The starting design was an 88-residue minibinder of three helices, modelled against a bacterial DNA-binding protein of the HU family.

Target sequence: MTKAELIESVARTVHQPKKTVARTIEVTFQQIAKSIRKEKRFWVPGFGTFSVRRRRARAGFNPRTNTRMTIPSARTVGFRPSPELKKGL

Starting binder: GEEEEEGEGGKLSEEKVILIYLYLLAVEMVVATMYSQGDFEELREFLEEQIAFAEELLRRVRRRDRKLARSIERTLRRLRSIYREISQ

Backbone model:
Amino acid sequence: MTKAELIESVARTVHQPKKTVARTIEVTFQQIAKSIRKEKRFWVPGFGTFSVRRRRARAGFNPRTNTRMTIPSARTVGFRPSPELKKGL
Amino acid sequence: GEEEEEGEGGKLSEEKVILIYLYLLAVEMVVATMYSQGDFEELREFLEEQIAFAEELLRRVRRRDRKLARSIERTLRRLRSIYREISQ
């Protein structure tokens, strides 16, 4: 839904077929992912920042299973939107 | 700005519409990643932040672009549903 709406909006704006735009967007995110793995961050002015976050192992409580658990250390992707997305709204 | 716009402001630029759709997609993708990894404490915190930000976007967009507003509402419903699921 959201991806399809993005593709439609971009395709209309640049006057290109949806298939071409979808492929371009897919490759763009693949390149963003590569950049994040290498540089640990991908900053898009006026939009936001993707970053690699380190989640430390910690004790936790899973309310879904009502059990204690150890949450293992991991790396994950975070995102912080720029306040500029709200400007002009 | 179609006649369906009531306030000032008029229509959003094509660039802004695209950026907001891109924002919604980015949030949904990060949520899916955190959920699949079982990182529920980080996910809860992220959802709280993004629900607040998306609600503000909706308030600003609602009278300027109905289609975009409906997309923000749909994303908010998904985010809130996940938030309730992992907070029980």

Helix 1 of the binder laid a row of largely nonpolar side chains across the target's Leu6, Phe29, Phe47, Phe50, Phe79 and Leu85. Helix 2 ran from a group of arginines on the target's strands to its C-terminal residues, Lys86 to Leu89, while helix 3 made polar contacts with the target's Glu5 and Glu8. All structures were predicted, and the outcomes were computed from their interfaces rather than measured. Each mutant was compared with the parent sequence, the best design at that point.

## Mutant 1: p.Arg60Glu

The helix 2 mutation p.Arg60Glu ranked lower than the parent sequence. Although Arg60 lay near the like charge of target Lys86, it had hydrogen-bonded to that residue's backbone and rested against both Lys86 and Leu89. Glutamate made no lasting contact, and binder Arg64 lost its hydrogen bond to target Gly88. A new salt bridge from binder Glu56 to Lys86 apparently did not make up for the losses.

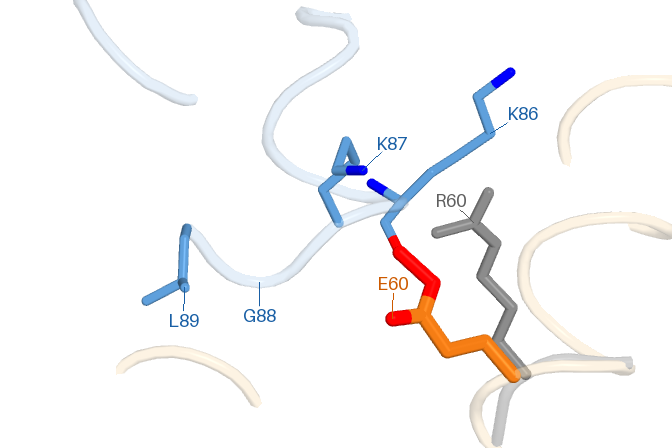
The site of p.Arg60Glu, with the old side chain in gray, the new one in orange and target Lys86 to Leu89 in blue. The close-ups each come from a single predicted structure, whose polar contacts are dashed; the text goes by what most predictions agree on, which may be fewer bonds.

## Mutant 2: p.Arg60Tyr

At the same position, p.Arg60Tyr was predicted to be strongly deleterious. The binder could not be placed reliably, so no new contacts could be assigned. Together with the glutamate result, this suggested that the site favored arginine's long, flexible reach to a backbone carbonyl.

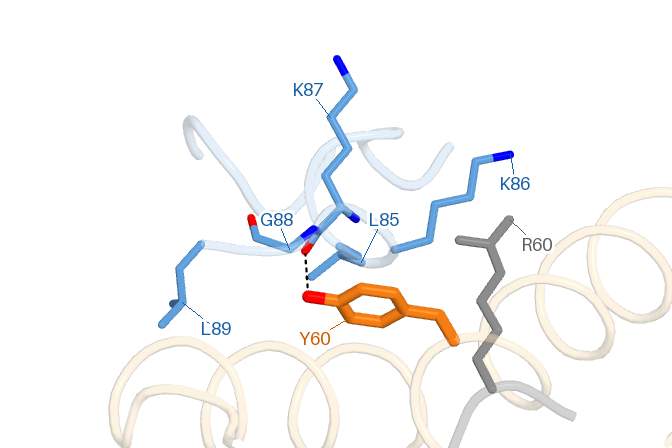
Mutation p.Arg60Tyr beside target residues Leu85 to Leu89.

## Mutant 3: p.Leu24Met

In helix 1, p.Leu24Met was predicted to be neutral and was not retained. Leucine and methionine each only grazed target Thr2, consistent with a peripheral position at which either nonpolar chain would serve.

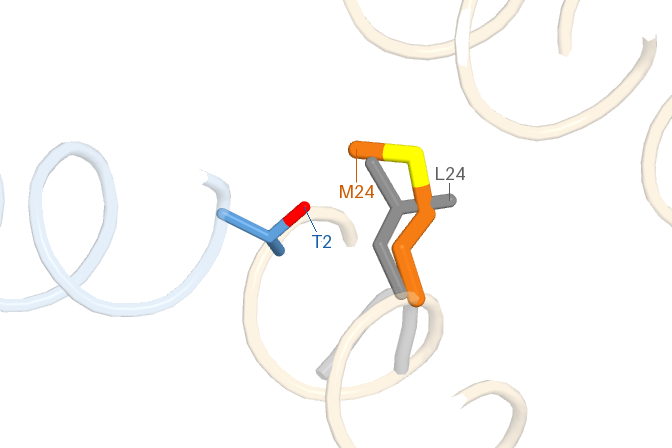
Mutation p.Leu24Met near target Thr2.

## Mutant 4: p.Leu19Glu

Predicted affinity fell sharply with p.Leu19Glu in helix 1. Leucine had nestled against target Phe47 and Leu85, whereas the mutant had no dependable binding geometry. A carboxylate is costly to strip of water, and these nonpolar neighbors probably offered nothing in return.

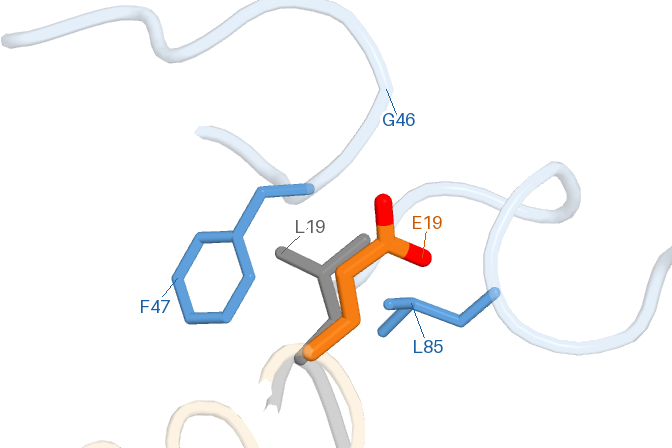
Mutation p.Leu19Glu with target Gly46, Phe47 and Leu85.

## Mutant 5: p.Glu42Tyr

The mutation p.Glu42Tyr, early in helix 2, ranked far worse. Glu42 had formed salt bridges with target Arg53 and Arg58 while lying against Arg55. The mutant's placement was uncertain, but either the loss of charge or the bulk of the ring could have disturbed this basic site.

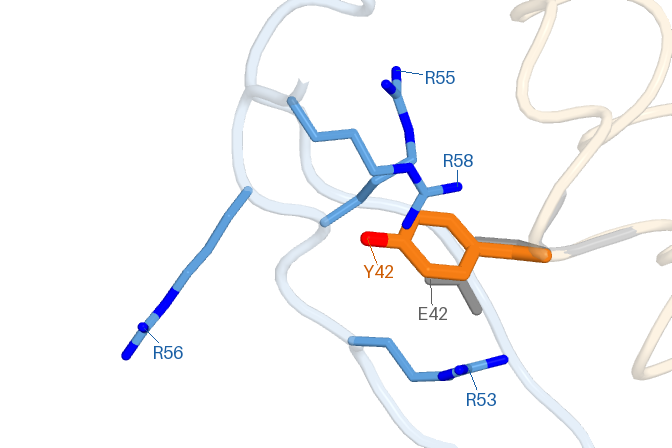
The p.Glu42Tyr mutant laid onto the earlier design's pose, with target Arg53, Arg55, Arg56 and Arg58.

## Mutant 6: p.Leu12Gln

In the loop preceding helix 1, p.Leu12Gln was computed to be highly unfavorable. Leu12 had been one of several binder residues gathered around the target's terminal Leu89. No trustworthy arrangement emerged with glutamine, whose polar amide was presumably a poor substitute in a contact between leucines.

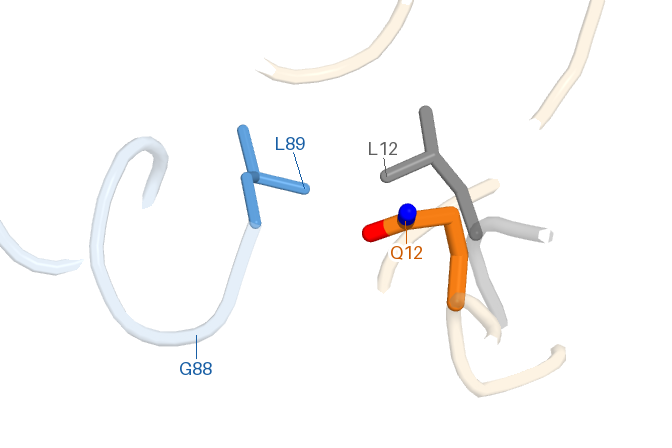
Mutation p.Leu12Gln beside target Gly88 and Leu89.

## Mutant 7: p.Tyr21Ile

With p.Tyr21Ile in helix 1, the design ranked lower. The tyrosine had spanned target Glu5, Leu6 and Ser9; isoleucine kept only Leu6 of these and picked up Met1. The hydrogen bond from binder Glu28 to target Thr2 and the salt bridge from binder Lys67 to target Glu8 also disappeared. The broad ring, with its polar tip, seemed better suited to this partly polar helix face.

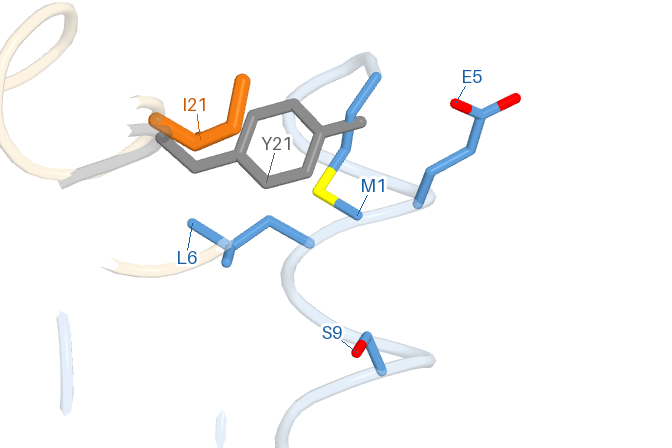
Mutation p.Tyr21Ile with target Met1, Glu5, Leu6 and Ser9.

## Mutant 8: p.Glu42Gln

The mutation p.Glu42Gln ranked far lower than the parent sequence. Glutamine lost the salt bridges to target Arg53 and Arg58 and merely brushed Arg55 and Thr76. Because it is nearly the same shape as glutamate, the missing charge became the likeliest explanation for both this result and that of tyrosine.

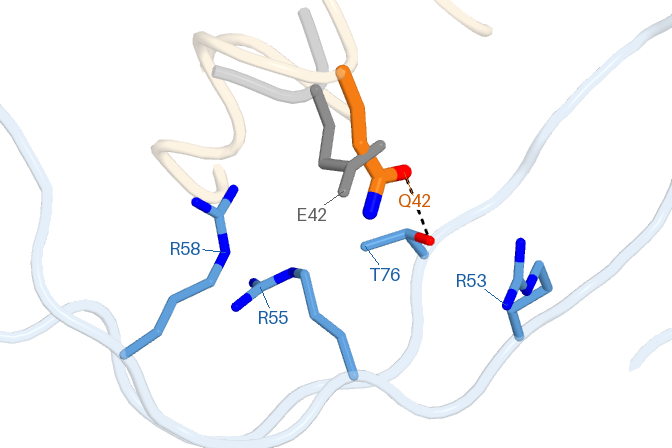
Mutation p.Glu42Gln with target Arg53, Arg55, Arg58 and Thr76.

## Mutant 9: p.Leu25Tyr

Predicted affinity rose with p.Leu25Tyr in helix 1, and this mutant became the parent sequence. Tyrosine preserved leucine's contacts with target Lys3 and Phe29 and also reached Leu6. The larger ring probably filled this site more fully, enough to outweigh the contacts that binder Ala26, Val30 and Gln37 lost with target Phe79, Val77 and Thr76, respectively.

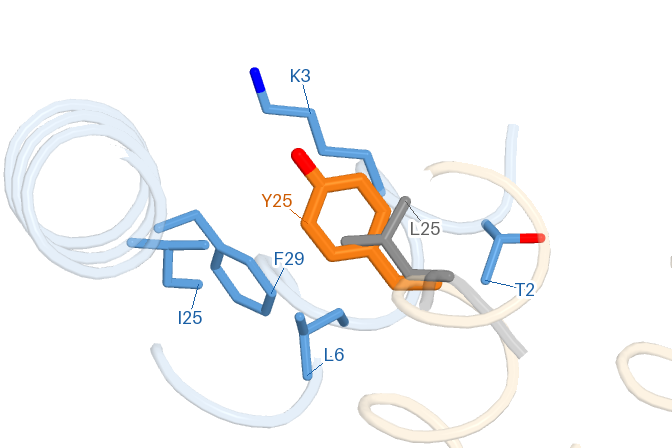
Mutation p.Leu25Tyr among target Thr2, Lys3, Leu6, Ile25 and Phe29.

## Mutant 10: p.Leu12Lys

Made in the Tyr25 background, p.Leu12Lys was predicted to be deleterious. Lysine gave up the contact with target Leu89 and found no stable partner, although binder Arg64 gained a hydrogen bond to the Leu89 backbone. As with glutamine, the result pointed to a need for a nonpolar side chain in this loop.

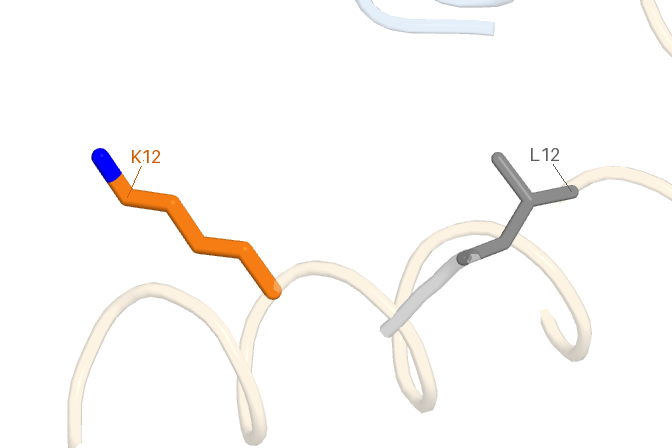
Mutation p.Leu12Lys, with the old binder laid onto the new pose and no target residue close enough to be drawn.

## Mutant 11: p.Glu41Asp

The helix 2 mutation p.Glu41Asp left the ranking essentially unchanged, and the parent sequence stood. Glutamate had leaned against target Arg58, and the shorter aspartate formed a salt bridge with it. An ion pair that competes with water can yield little net gain, which may have been the case here.

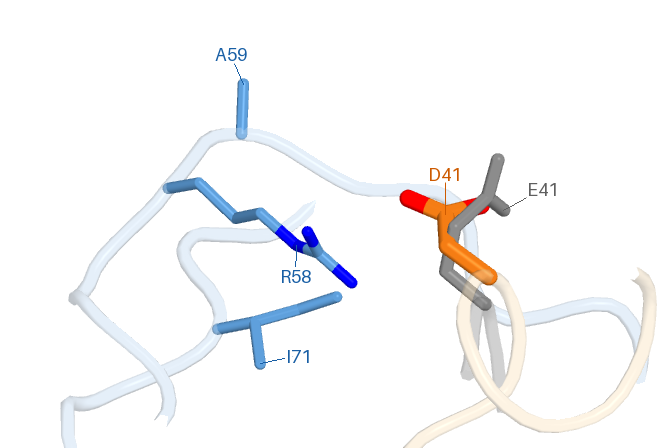
Mutation p.Glu41Asp with target Arg58, Ala59 and Ile71.

## Mutant 12: p.Ser71Thr

In helix 3, p.Ser71Thr was computed to be strongly unfavorable. Serine had hydrogen-bonded to target Glu5, but threonine held no consistent contact despite keeping a hydroxyl. Binder Ile18 also parted from target Ser9 and Val10, and binder Tyr21 from Glu5. The added methyl group may have altered how the binder sat against the target's first helix.

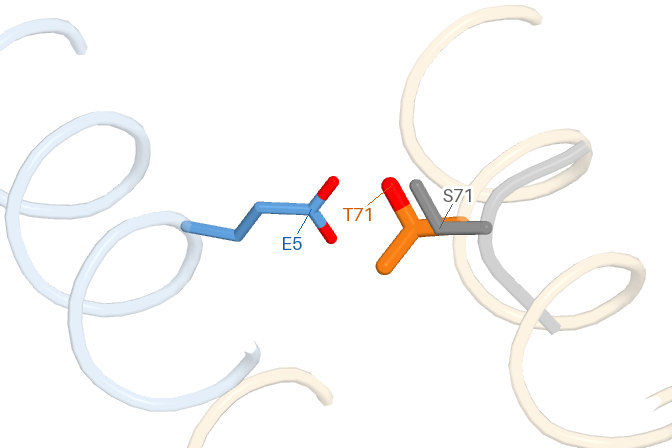
Mutation p.Ser71Thr beside target Glu5.

## Mutant 13: p.Glu41Tyr

The mutant carrying p.Glu41Tyr ranked about level with the parent sequence and was not kept. Tyrosine did not maintain the contact with target Arg58, and binder Glu42 lost its salt bridge to that residue, while binder Val30 regained target Val77. Taken with the aspartate result, this implied that position 41 contributed little.

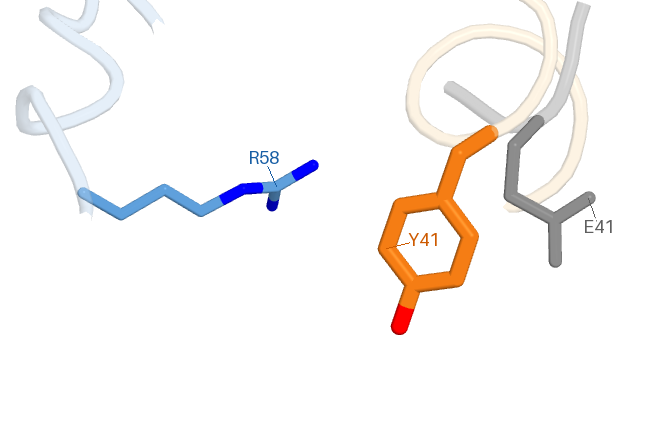
Mutation p.Glu41Tyr near target Arg58.

## Mutant 14: p.Tyr25Ser

With p.Tyr25Ser, predicted affinity fell steeply. The ring had covered target Lys3, Leu6 and Phe29, and without it the complex could not be modelled with confidence. The order of preference, tyrosine above leucine and serine well below tyrosine, suggested that this site rewarded a large contact surface that a hydroxyl alone could not supply.

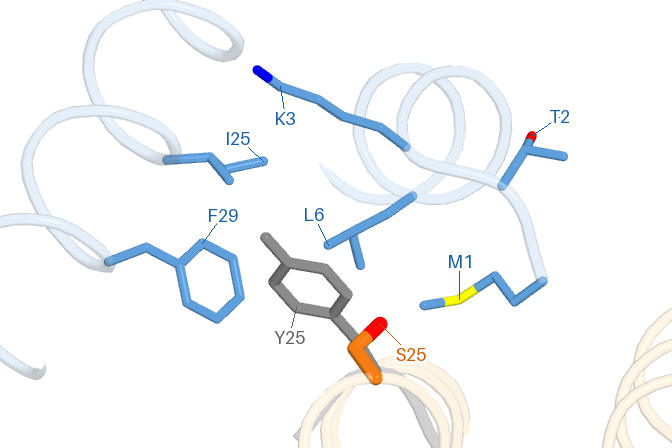
Mutation p.Tyr25Ser with target residues including Lys3, Leu6, Ile25 and Phe29.

## Mutant 15: p.Glu14Asp

Near the start of helix 1, p.Glu14Asp was predicted to be neutral, and glutamate was retained. The shorter side chain drew back to a glancing touch on target Thr13, a contact that appeared to matter little.

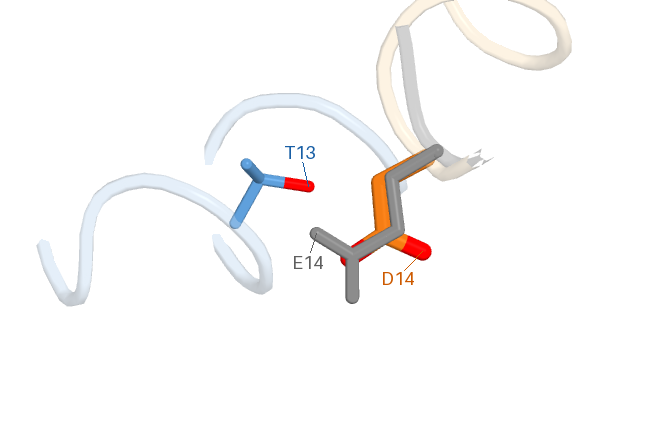
Mutation p.Glu14Asp beside target Thr13.

## Mutant 16: p.Lys16Val

The helix 1 mutation p.Lys16Val ranked worse. Lysine had donated hydrogen bonds to the backbone of target Glu84, Leu85 and Lys87 while lying along Leu89. Exposed carbonyls at the end of a helix are natural partners for an ammonium group. Valine, which only skimmed Leu89, has no side-chain donor, and the loss of this cap probably explained the result.

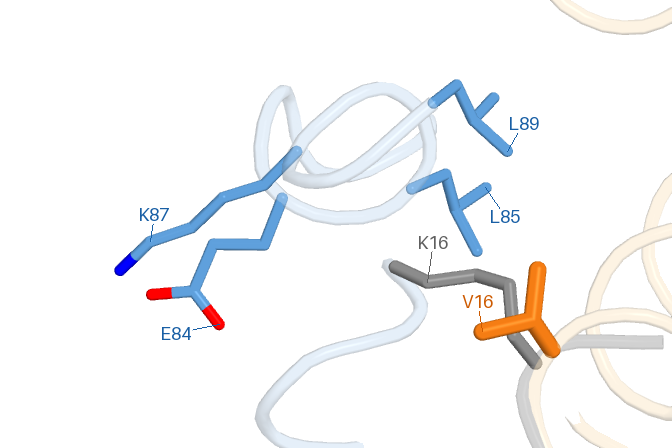
Mutation p.Lys16Val with target Glu84, Leu85, Lys87 and Leu89.

## Mutant 17: p.Lys16Phe

An aromatic residue at the same site, p.Lys16Phe, ranked far worse than the parent sequence. The ring settled against target Gly88 but replaced none of lysine's backbone hydrogen bonds. Nonpolar bulk seemed no substitute for the cap, and may have been harder to accommodate than valine.

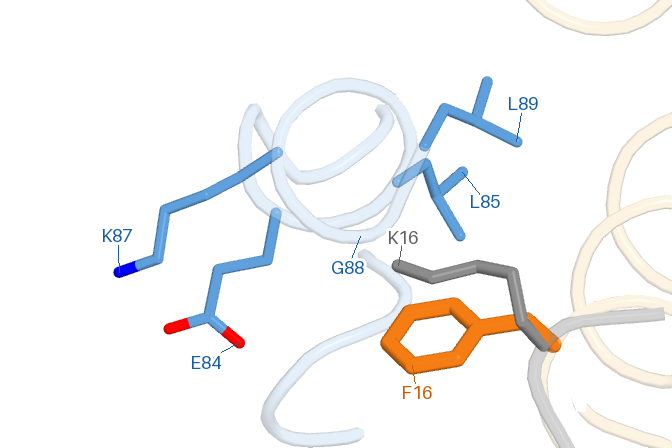
Mutation p.Lys16Phe with target Glu84, Leu85 and Lys87 to Leu89.

## Mutant 18: p.Ala26Thr

In the middle of helix 1, p.Ala26Thr was computed to be favorable and was carried into the parent sequence. Alanine had touched only target Phe50, whereas threonine also reached Phe79, restoring a contact lost when Tyr25 was introduced. Binder Val30 returned to target Val77, and binder Glu41 formed a salt bridge with target Arg58. Both of those changes had also appeared in lower-ranking mutants, so a closer fit against the aromatic rings was the more plausible cause.

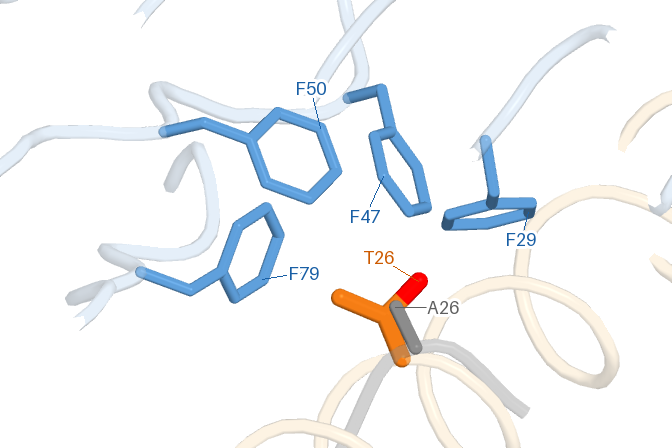
Mutation p.Ala26Thr among target Phe29, Phe47, Phe50 and Phe79.

## Mutant 19: p.Leu57Val

Predicted affinity hardly moved with p.Leu57Val in helix 2, and the mutation was not adopted. Leucine had rested on target Lys86, while valine made only marginal contact with Lys86 and Leu89. Neighboring binder residues also covered Lys86, which perhaps made the shortening tolerable.

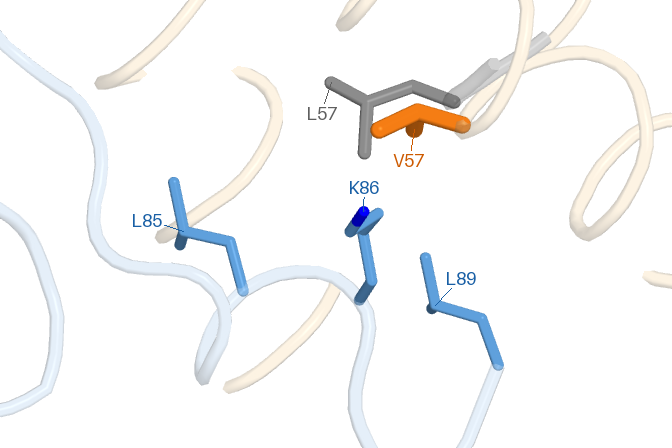
Mutation p.Leu57Val with target Leu85, Lys86 and Leu89.

## The resulting design

The best design combined p.Leu25Tyr and p.Ala26Thr. It ranked far higher than the starting design, and its interface was predicted with confidence.

Final binder: GEEEEEGEGGKLSEEKVILIYLYLYTVEMVVATMYSQGDFEELREFLEEQIAFAEELLRRVRRRDRKLARSIERTLRRLRSIYREISQ

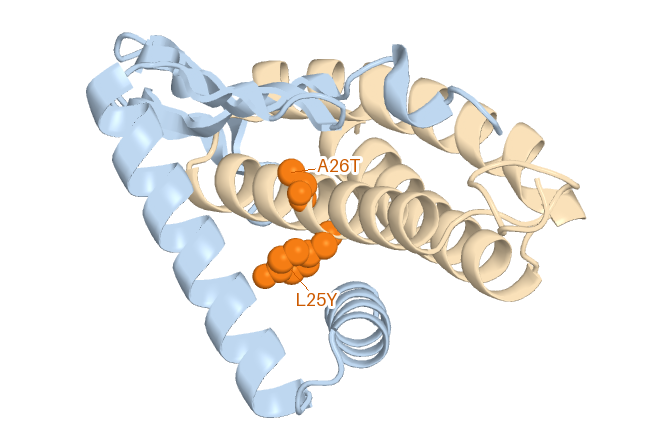
The whole final complex, with the target in pale blue, the binder in pale orange and the changed side chains, Tyr25 and Thr26, as orange spheres.

The predictions favored a binder whose first helix closely fitted the target's nonpolar, phenylalanine-rich surface. That meant a hydrophobic residue at binder position 19, broad aromatic rings at 21 and 25, and the modest extra volume of threonine over alanine at 26. At the target's C-terminus, they favored a nonpolar residue at binder position 12 and long, basic hydrogen-bond donors at 16 and 60. Elsewhere they called for an acid at binder position 42, facing the target's arginines, and a small serine at 71, facing target Glu5.

Binder positions 14, 24, 41 and 57 tolerated the substitutions tried. The changes to avoid, by these predictions, were polar or charged residues at 12 and 19, smaller side chains at 21 and 25, loss of the charge at 42, branching at 71, and replacement of the lysine and arginine that held the target's terminal backbone.